# Nanobody substitutions against a Flavobacterium DUF4251 domain-containing protein

Target, the Flavobacterium DUF4251 domain-containing protein: MITKTTLEKAAKFVHDCKFIFSFKKNIFQKNIFSLLFCLITTLAFAQTKNVDSYLSALPSSDAIQVKHLLYDLQSAVYYLSDDRTVKIYGDNPTALYTDINSIPFLGSAAIQGNDIEIATIKIETSSDLSRTIDLTSFSGFGKLKYIYISTAIQTSEAVINNMIKNDTSKYVLIYNISIGG

Starting nanobody (both chains numbered sequentially): QVQLVESGGGLVQAGGSLRLSCAASGNILSLSAMGWYRQTPGSQRELVATISRSGGNWAGNTNYVDSVKGRFTISGDNAKNTVYLQMSSLKPEDTAVYYCNLEELVSALGPIEDYWGQGTQVTVSS

Predicted complex (target, then binder):
């Protein structure tokens, strides 16, 4: 009886999922769920995704909403290192534009961020690629869902991933590297 | 193309008041902010005050440099495409060329476009 034996082994396998690796294994089925849970937790470490790859994997209605946040003109807050001044354009801004040097100061800048859904981080120099992006600096933005890293500096996904610190999987981390010049 | 024309500068005694006006010609985009900067010889332009557009009017968020808080007020008249800087309790330290500035968002992820007036001299005598 395939269905009964298969169901019994599946139920036993599910119940063993909470238990970690054991060196004393008589039946091998118990460890696979623990290994899958450990693999899921390691795969759940935030990795940035190329923005085009991310968008292409979404249902069309979801992709339209994300493209609006990414590419459409909308009310915005700018907080950049050139003058370290909060500049607001429009009503109820939904977008934050910032840079590497400004991120540590986001919490003290008194930004009206209640409606911010996306933060765009422009990486403008190659020396910025050796800096970190501490995600706890964004904790004051209650509606923030997307963090978009944009650069024209030649680099790789691995370099961008190494910049990210304190990721708790709260945000969708997307990037674009546009080598156009 | 937007052009900015400042007026209202001049000579005033300490403790006095002036009102600067910045008239913009052309259509101003909805996602914009206007402001005042000032400059003394040998120094960089310093932000003085900004006001953002809200609901089609110059009635949004304001920002001031600390040295002018409580003394200067930025406001606007959208129907005239004009922004004002009301300066009160003027000090000799406020002596500078005052420049009007307009900043506009013209595209997402693009640079902010800005425009500057030619400046108006404010001189505060002791």
């Amino acid at each position: 009886m395939i269905t009964k034996t298969t169901l019994e082994k599946a139920a036993k396998f599910v119940h063993d999922c909470k238990f970690i690796f054991s060196f004393k294994k008589n039946i091998f089925q118990k460890n696979i769920f623990s290994l899958l849970f450990c693999l899921i937790t390691t795969l759940a470490f935030a990795q940035t995704k190329n923005v085009d790859s991310y968008l292409s994997a979404l249902p069309s209605s979801d992709a339209i909403q994300v493209k609006h946040l990414l590419y459409d003109l909308q009310s915005a807050v700018y907080y950049l290192s050139d003058d370290r001044t909060v500049k607001i354009y429009g009503d109820n801004p939904t977008a934050l534009y910032t840079d590497i040097n400004s991120i540590p100061f986001l919490g003290s800048a008194a930004i009206q961020g209640n409606d911010i859904e996306i933060a765009t981080i422009k990486i403008e120099t190659s020396s910025d690629l050796s800096r970190t992006i501490d995600l706890t600096s964004f904790s004051g933005f209650g509606k923030l869902k997307y963090i978009y890293i944009s650069t024209a500096i030649q680099t790789s996904e691995a370099v961008i991933n190494n910049m990210i610190k304190n990721d708790t999987s709260k945000y969708v981390l997307i990037y674009n590297i546009s080598i156009g010049g | 193309q937007v052009q900015l024309v400042e007026s209202g500068g001049g000579l005033v005694q300490a403790g006095g008041s002036l009102r600067l006006s910045c008239a913009a010609s052309g259509n101003i985009l909805s996602l914009s902010a206007m402001g005042w900067y000032r400059q003394t010889p040998g120094s960089q332009r310093e932000l003085v005050a900004t006001i953002s557009r809200s609901g089609g009017n110059w009635a949004g968020n304001t920002n001031y440099v600390d040295s002018v808080k409580g003394r200067f007020t930025i406001s606007g008249d959208n129907a005239k495409n004009t922004v004002y800087l009301q300066m009160s309790s003027l000090k000799p330290e406020d002596t500078a060329v005052y420049y009007c500035n307009l900043e506009e968002l013209v595209s997402a992820l693009g640079p902010i476009e800005d425009y500057w007036g030619q400046g108006t001299q404010v001189t505060v005598s002791s």

All structures and binding effects described here were predicted by computation, and none was measured.

## Trial 1

A33→L/R53→S/A108→P/L109→F was predicted to strengthen binding and became the working design. In CDR3, L109 had touched target Y71, T120 and Y148. The broader F109 ring lay against Y78, L80, Y97, T98, T120 and K122, a largely aromatic and aliphatic surface, while neighbouring P108 added target L73. L33 in CDR1 reached target K87 as well as Y89, and S53 in CDR2 gained a main-chain hydrogen bond to target G90. Fuller packing plausibly helped, although no substitution was isolated.

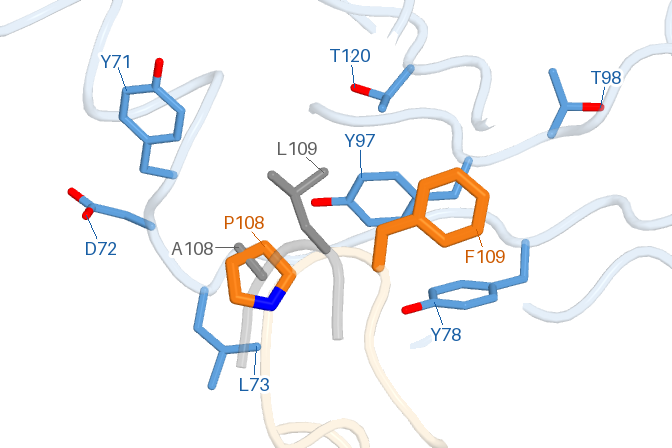
L109→F and A108→P near target Y71, Y78, Y97 and T120, with old side chains gray, new ones orange and target residues blue. Only one of the repeated predictions is pictured each time, with dashes for its possible hydrogen bonds; the description keeps to bonds found in a majority of the models.

## Trial 2

L31→K/P108→V/F109→P/I112→L was predicted to weaken binding greatly. The variant could not be placed reliably, leaving its contacts unknown. Proline at 109 lacks both an aromatic ring and a backbone NH, so it may have disrupted the packing and hydrogen bonding that F109 had provided at target Y78 and K122.

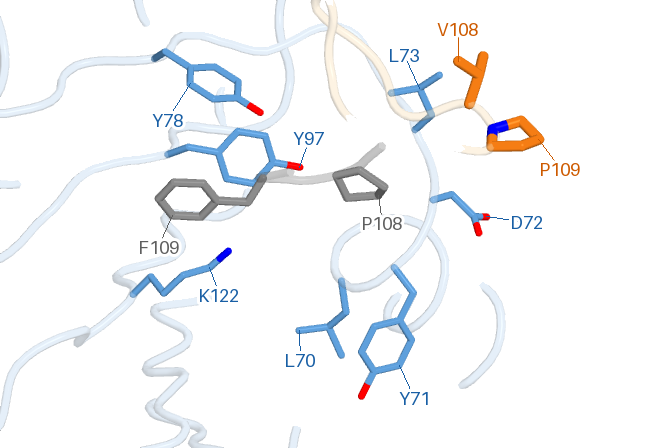
F109→P and P108→V, overlaid on the earlier pose, near target Y71, Y78, Y97 and K122.

## Trial 3

With L33→N/L105→G/F109→L/G110→P, predicted binding weakened sharply, and no dependable complex emerged. Binder L33 had covered target K87 and Y89, and L105 in CDR3 had rested against target L73, Y78 and Y89. Removing these nonpolar side chains along with the F109 ring probably left too little to cover the target's tyrosines.

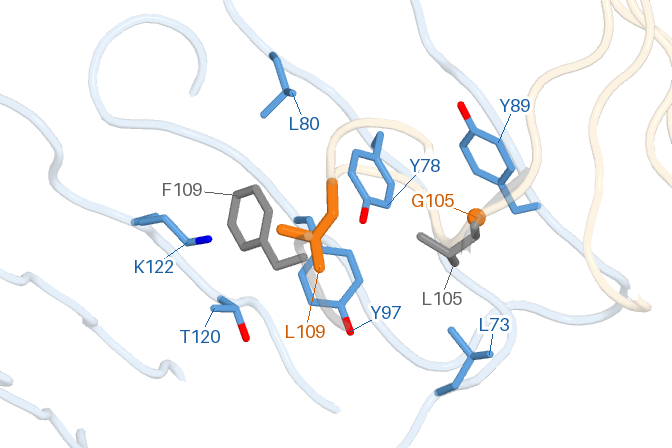
F109→L and L105→G, overlaid on the earlier pose, near target L73, Y78, Y89 and Y97.

## Trial 4

S52→Y/S53→A/L105→V/F109→Q was predicted to make binding much weaker. Q109 kept target Y97 and the backbone bond to K122, and hydrogen-bonded to S150, but gave up most of the ring's packing. The shorter V105 no longer reached target L73. In CDR2, Y52 bonded to target G90 while A53 lost its bond there. The new polar contacts apparently did not compensate for the lost nonpolar surface.

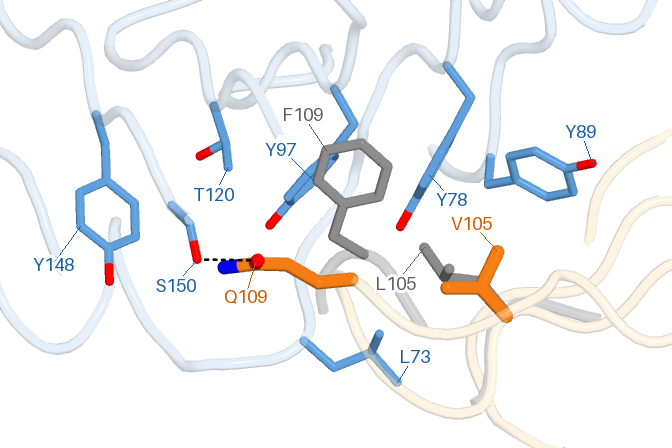
F109→Q and L105→V near target L73, Y78, Y89, Y97 and S150.

## Trial 5

S52→F/S54→D/P108→F/F109→N also brought a large predicted weakening, with no trustworthy binding arrangement. The small, polar N109 was unlikely to replace the ring against target Y97 and T120. D54 put an acid in the CDR2 segment facing target D91, and the added bulk at 52 and 108 may also have interfered.

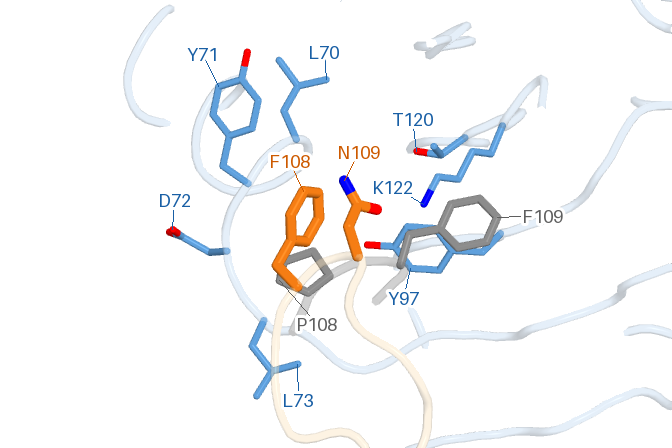
F109→N and P108→F near target Y71, L73, Y97 and T120.

## Trial 6

The CDR2 pair S52→T/S54→D was predicted to weaken binding. Both serines had only grazed the target loop at G90 and D91. T52 gained a hydrogen bond to D91, but D54 placed a negative charge beside that same aspartate, making repulsion a likely cause. Binder P108 also shifted from target Y71 and D72 toward Y78 and Y97.

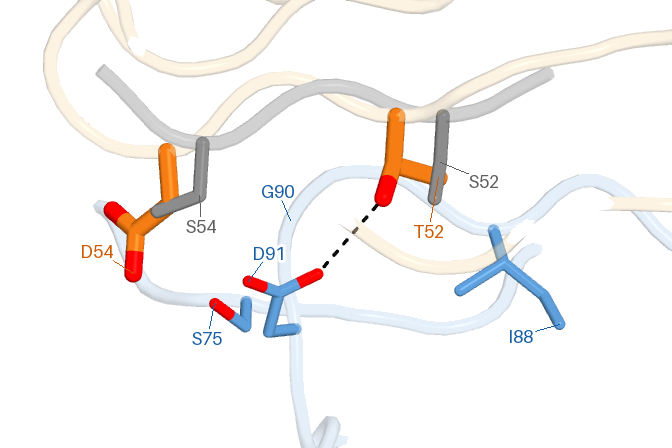
S52→T and S54→D near target I88, G90 and D91.

## Trial 7

S53→R/F109→W left predicted binding essentially unchanged and was not retained. W109 still lay against target L80, Y97, T120 and K122, but lost Y78, T98 and the backbone hydrogen bonds. R53 gave up the bond to target G90. The site thus seemed to accept a larger ring, and the bond at 53 appeared dispensable.

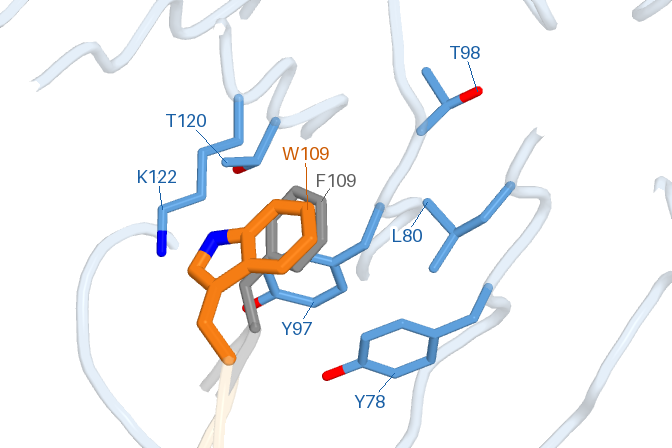
F109→W near target L80, Y97, T120 and K122.

## Trial 8

Binding was predicted to weaken with V106→F/G110→T, both in CDR3. F106, like valine, only brushed target L73, and T110 lacked even glycine's marginal contact with target Y78. Nearby, binder F109 lost its backbone bond to K122, and P108 lost Y71 while gaining Y97. The larger side chains may have altered the loop's shape without adding useful contact themselves.

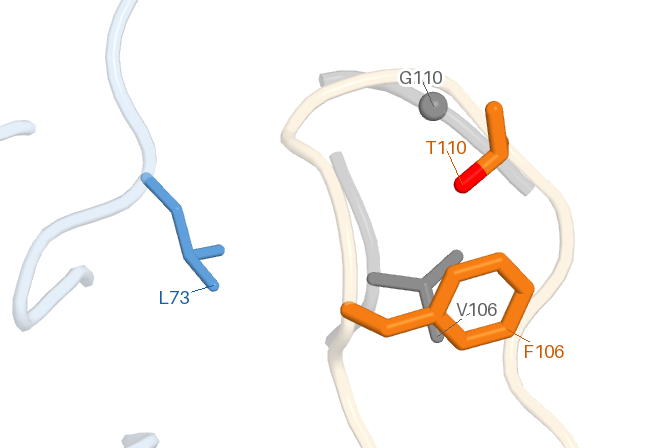
V106→F and G110→T with target L73.

## Trial 9

S52→T/V106→A/P108→I/F109→W was predicted to weaken binding. T52 settled against target I88, and A106 remained peripheral. I108 exchanged target D72 for Y97 and a backbone bond to Y78, while W109 kept only Y97, T120 and K122. Since tryptophan had been tolerated in trial 7, its narrower footprint beside I108, or loss of the proline's rigidity, may have mattered.

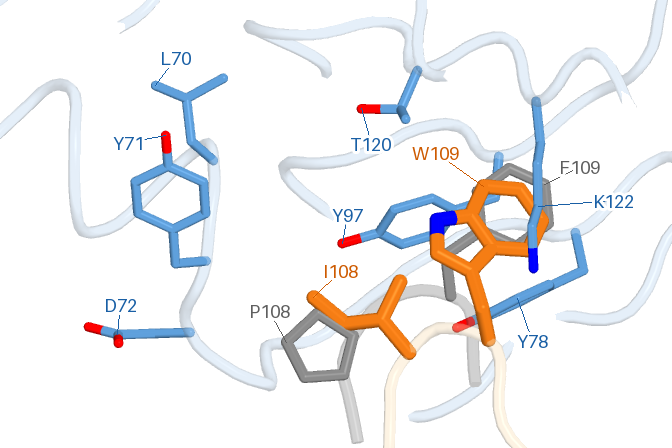
F109→W and P108→I near target Y71, Y78, Y97 and K122.

## Trial 10

For L31→F/S52→R/L105→N/F109→R, predicted binding was far weaker and the nanobody's position was unresolved. Polar N105 and charged R109 replaced CDR3's nonpolar contacts with the target's tyrosines. R109 could also have been repelled by target K122, although the separate effects could not be distinguished.

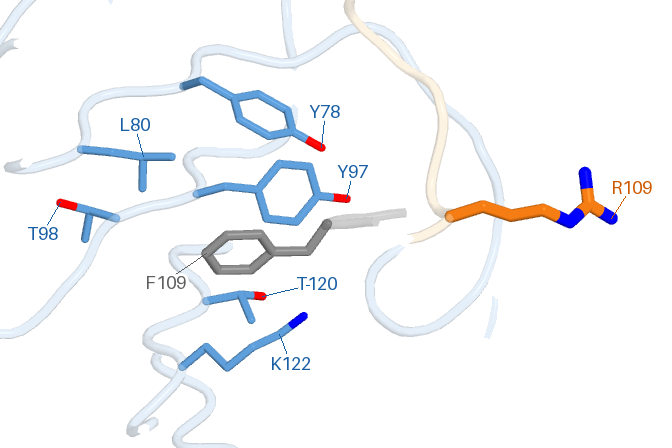
F109→R, overlaid on the earlier pose, near target Y78, Y97 and K122.

## Trial 11

L31→K/F109→Y was predicted to strengthen binding, and this variant became the working design. K31 in CDR1 preserved leucine's contacts with the target loop at L73, Q74 and S75 and added a hydrogen bond to S75. Y109 lost target Y78 but kept the remaining ring contacts and hydrogen-bonded to the T98 backbone. Each substitution added a polar group while retaining a packing surface, so either could have contributed.

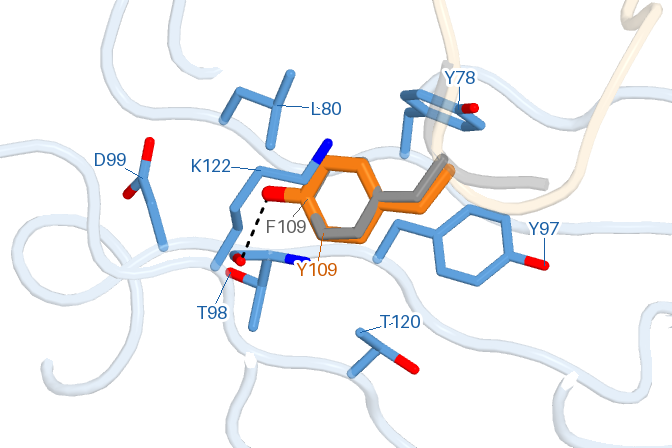
F109→Y near target L80, Y97, T98, T120 and K122.

## Trial 12

S32→N/L33→V/S52→F/S107→N was predicted to weaken binding severely, and the modelled placement was too uncertain to interpret. In the working design, S52 touched target I88 and hydrogen-bonded to the G90 backbone. Phenylalanine lacks that hydroxyl and may have crowded the site, while the shorter V33 may have fallen short of target K87 and Y89.

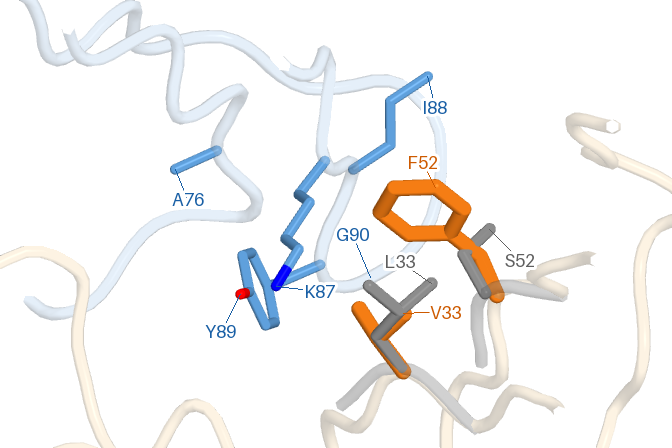
S52→F and L33→V, overlaid on the earlier pose, near target K87, I88, Y89 and G90.

## Trial 13

Predicted binding weakened after S32→D/S54→T. T54 added a hydrogen bond to target D91, but D32 in CDR1 made no stable contact where serine had skirted target I88 to G90. Binder S52 and S53 lost their bonds to G90, and E103 lost its packing against Y89. An acid near this acidic loop may have unsettled the fit.

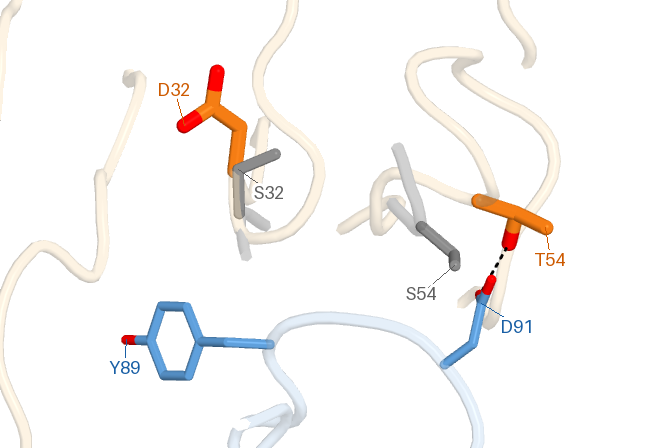
S54→T and S32→D near target Y89 and D91.

## Trial 14

S52→T/Y109→F had little effect on predicted binding, so the working design was kept. T52 still touched target I88 but lost the bond to G90. F109 lost the bond to target T98 and regained Y78. This exchange suggested that the ring mattered more than its hydroxyl, and that K31 may have contributed to the gain in trial 11.

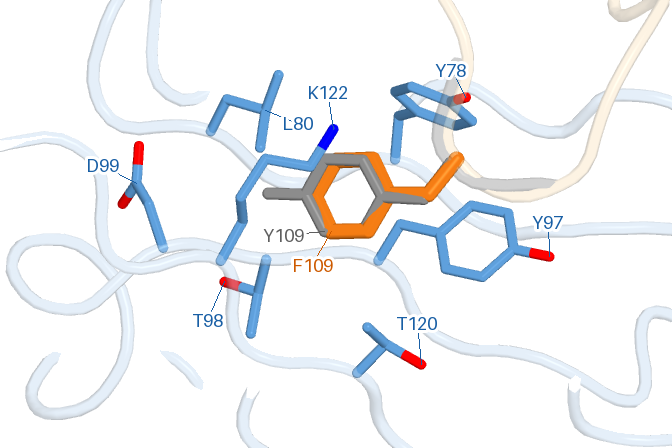
Y109→F near target Y78, Y97, T98 and K122.

## Trial 15

K31→N/L105→M was predicted to weaken binding markedly. The shorter N31 touched target L73 and bonded to the Q74 backbone but lost S75. M105 kept target Y78 and Y89 but lost L73. Binder P108 shifted, and Y109 lost target L80. Even with the ring at 109 intact, lysine's reach, leucine's branched shape or both appeared important.

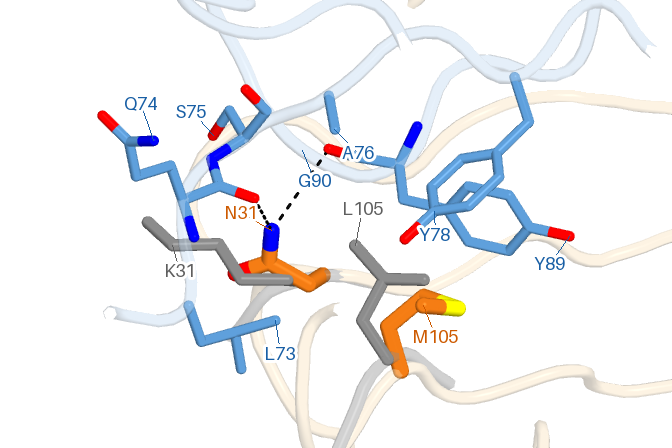
K31→N and L105→M near target L73, Q74, S75, Y78 and Y89.

## Trial 16

With S32→I/S54→K, predicted binding stayed about level, and neither substitution was carried forward. I32 formed a main-chain hydrogen bond with target G90, perhaps offsetting those lost by binder S52 and S53. K54 touched target D91 and made a backbone hydrogen bond to it, but no salt bridge appeared despite the opposite charges.

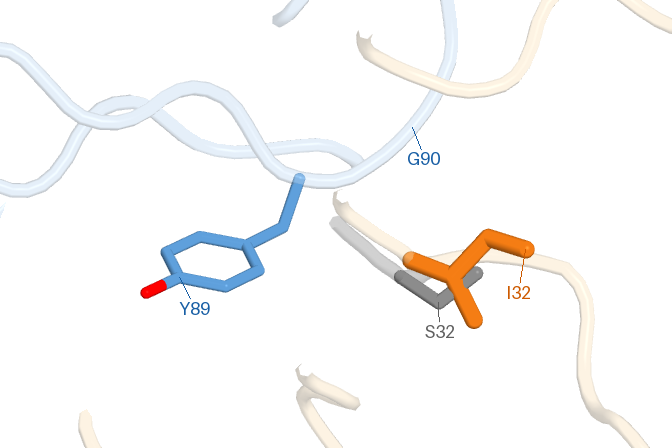
S32→I near target Y89 and G90.

## Trial 17

E103→P/Y109→E was predicted to weaken binding drastically, with no credible docking arrangement. E103 in CDR3 had formed a salt bridge with target K87 and a hydrogen bond with Y89, which a proline side chain cannot supply. E109 replaced the ring against target L80 and Y97 with a charge. Either loss could have been responsible.

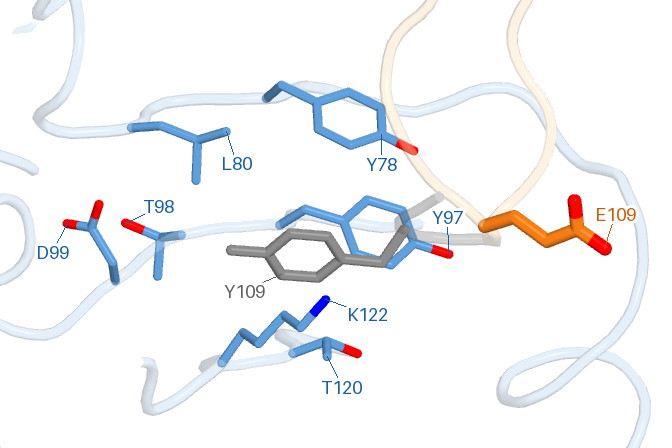
Y109→E near target L80, Y97, T120 and K122.

## Final design and target preferences

The best design was that of trial 11, carrying L31→K/A33→L/R53→S/A108→P/L109→Y. It was predicted to bind far more strongly than the starting nanobody, with moderate confidence in the modelled interface.

Final sequence: QVQLVESGGGLVQAGGSLRLSCAASGNILSKSLMGWYRQTPGSQRELVATISSSGGNWAGNTNYVDSVKGRFTISGDNAKNTVYLQMSSLKPEDTAVYYCNLEELVSPYGPIEDYWGQGTQVTVSS

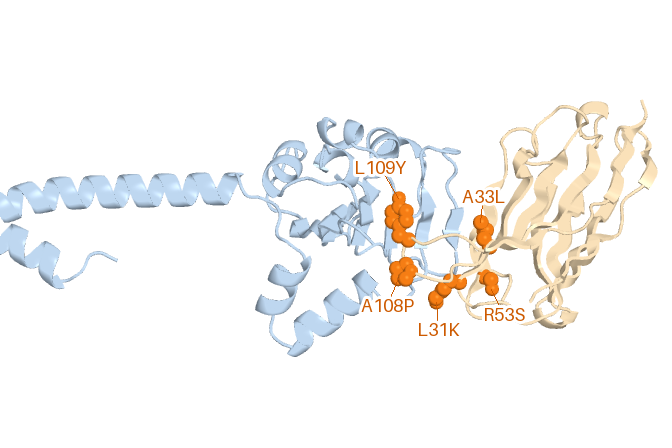
The whole final complex, with the target pale blue, the binder pale orange and side chains that differ from the start as orange spheres.

The predictions favored an interface led by CDR3, with an aromatic ring at binder 109 against the target strands bearing L80, Y97, T98, T120 and K122. Tyrosine and phenylalanine both served, and tryptophan was tolerated in one context. Binder L33, L105 and I112 supplied aliphatic cover around target Y89 and Y78, and P108 met Y71 and D72. Polar support came from binder E103 and framework Y37 at target K87, the long K31 at S75, and small CDR2 serines along I88 to D91.

The predictions disfavored variants that removed the ring at 109, replaced L105, put bulky residues at 52, enlarged 106 and 110 together, or introduced acids at 32 or 54 near the target's D91 loop. Because substitutions were always combined, these preferences remain inferences. Overall, the modelled target favored preserved nonpolar packing, with hydrogen bonds added around it.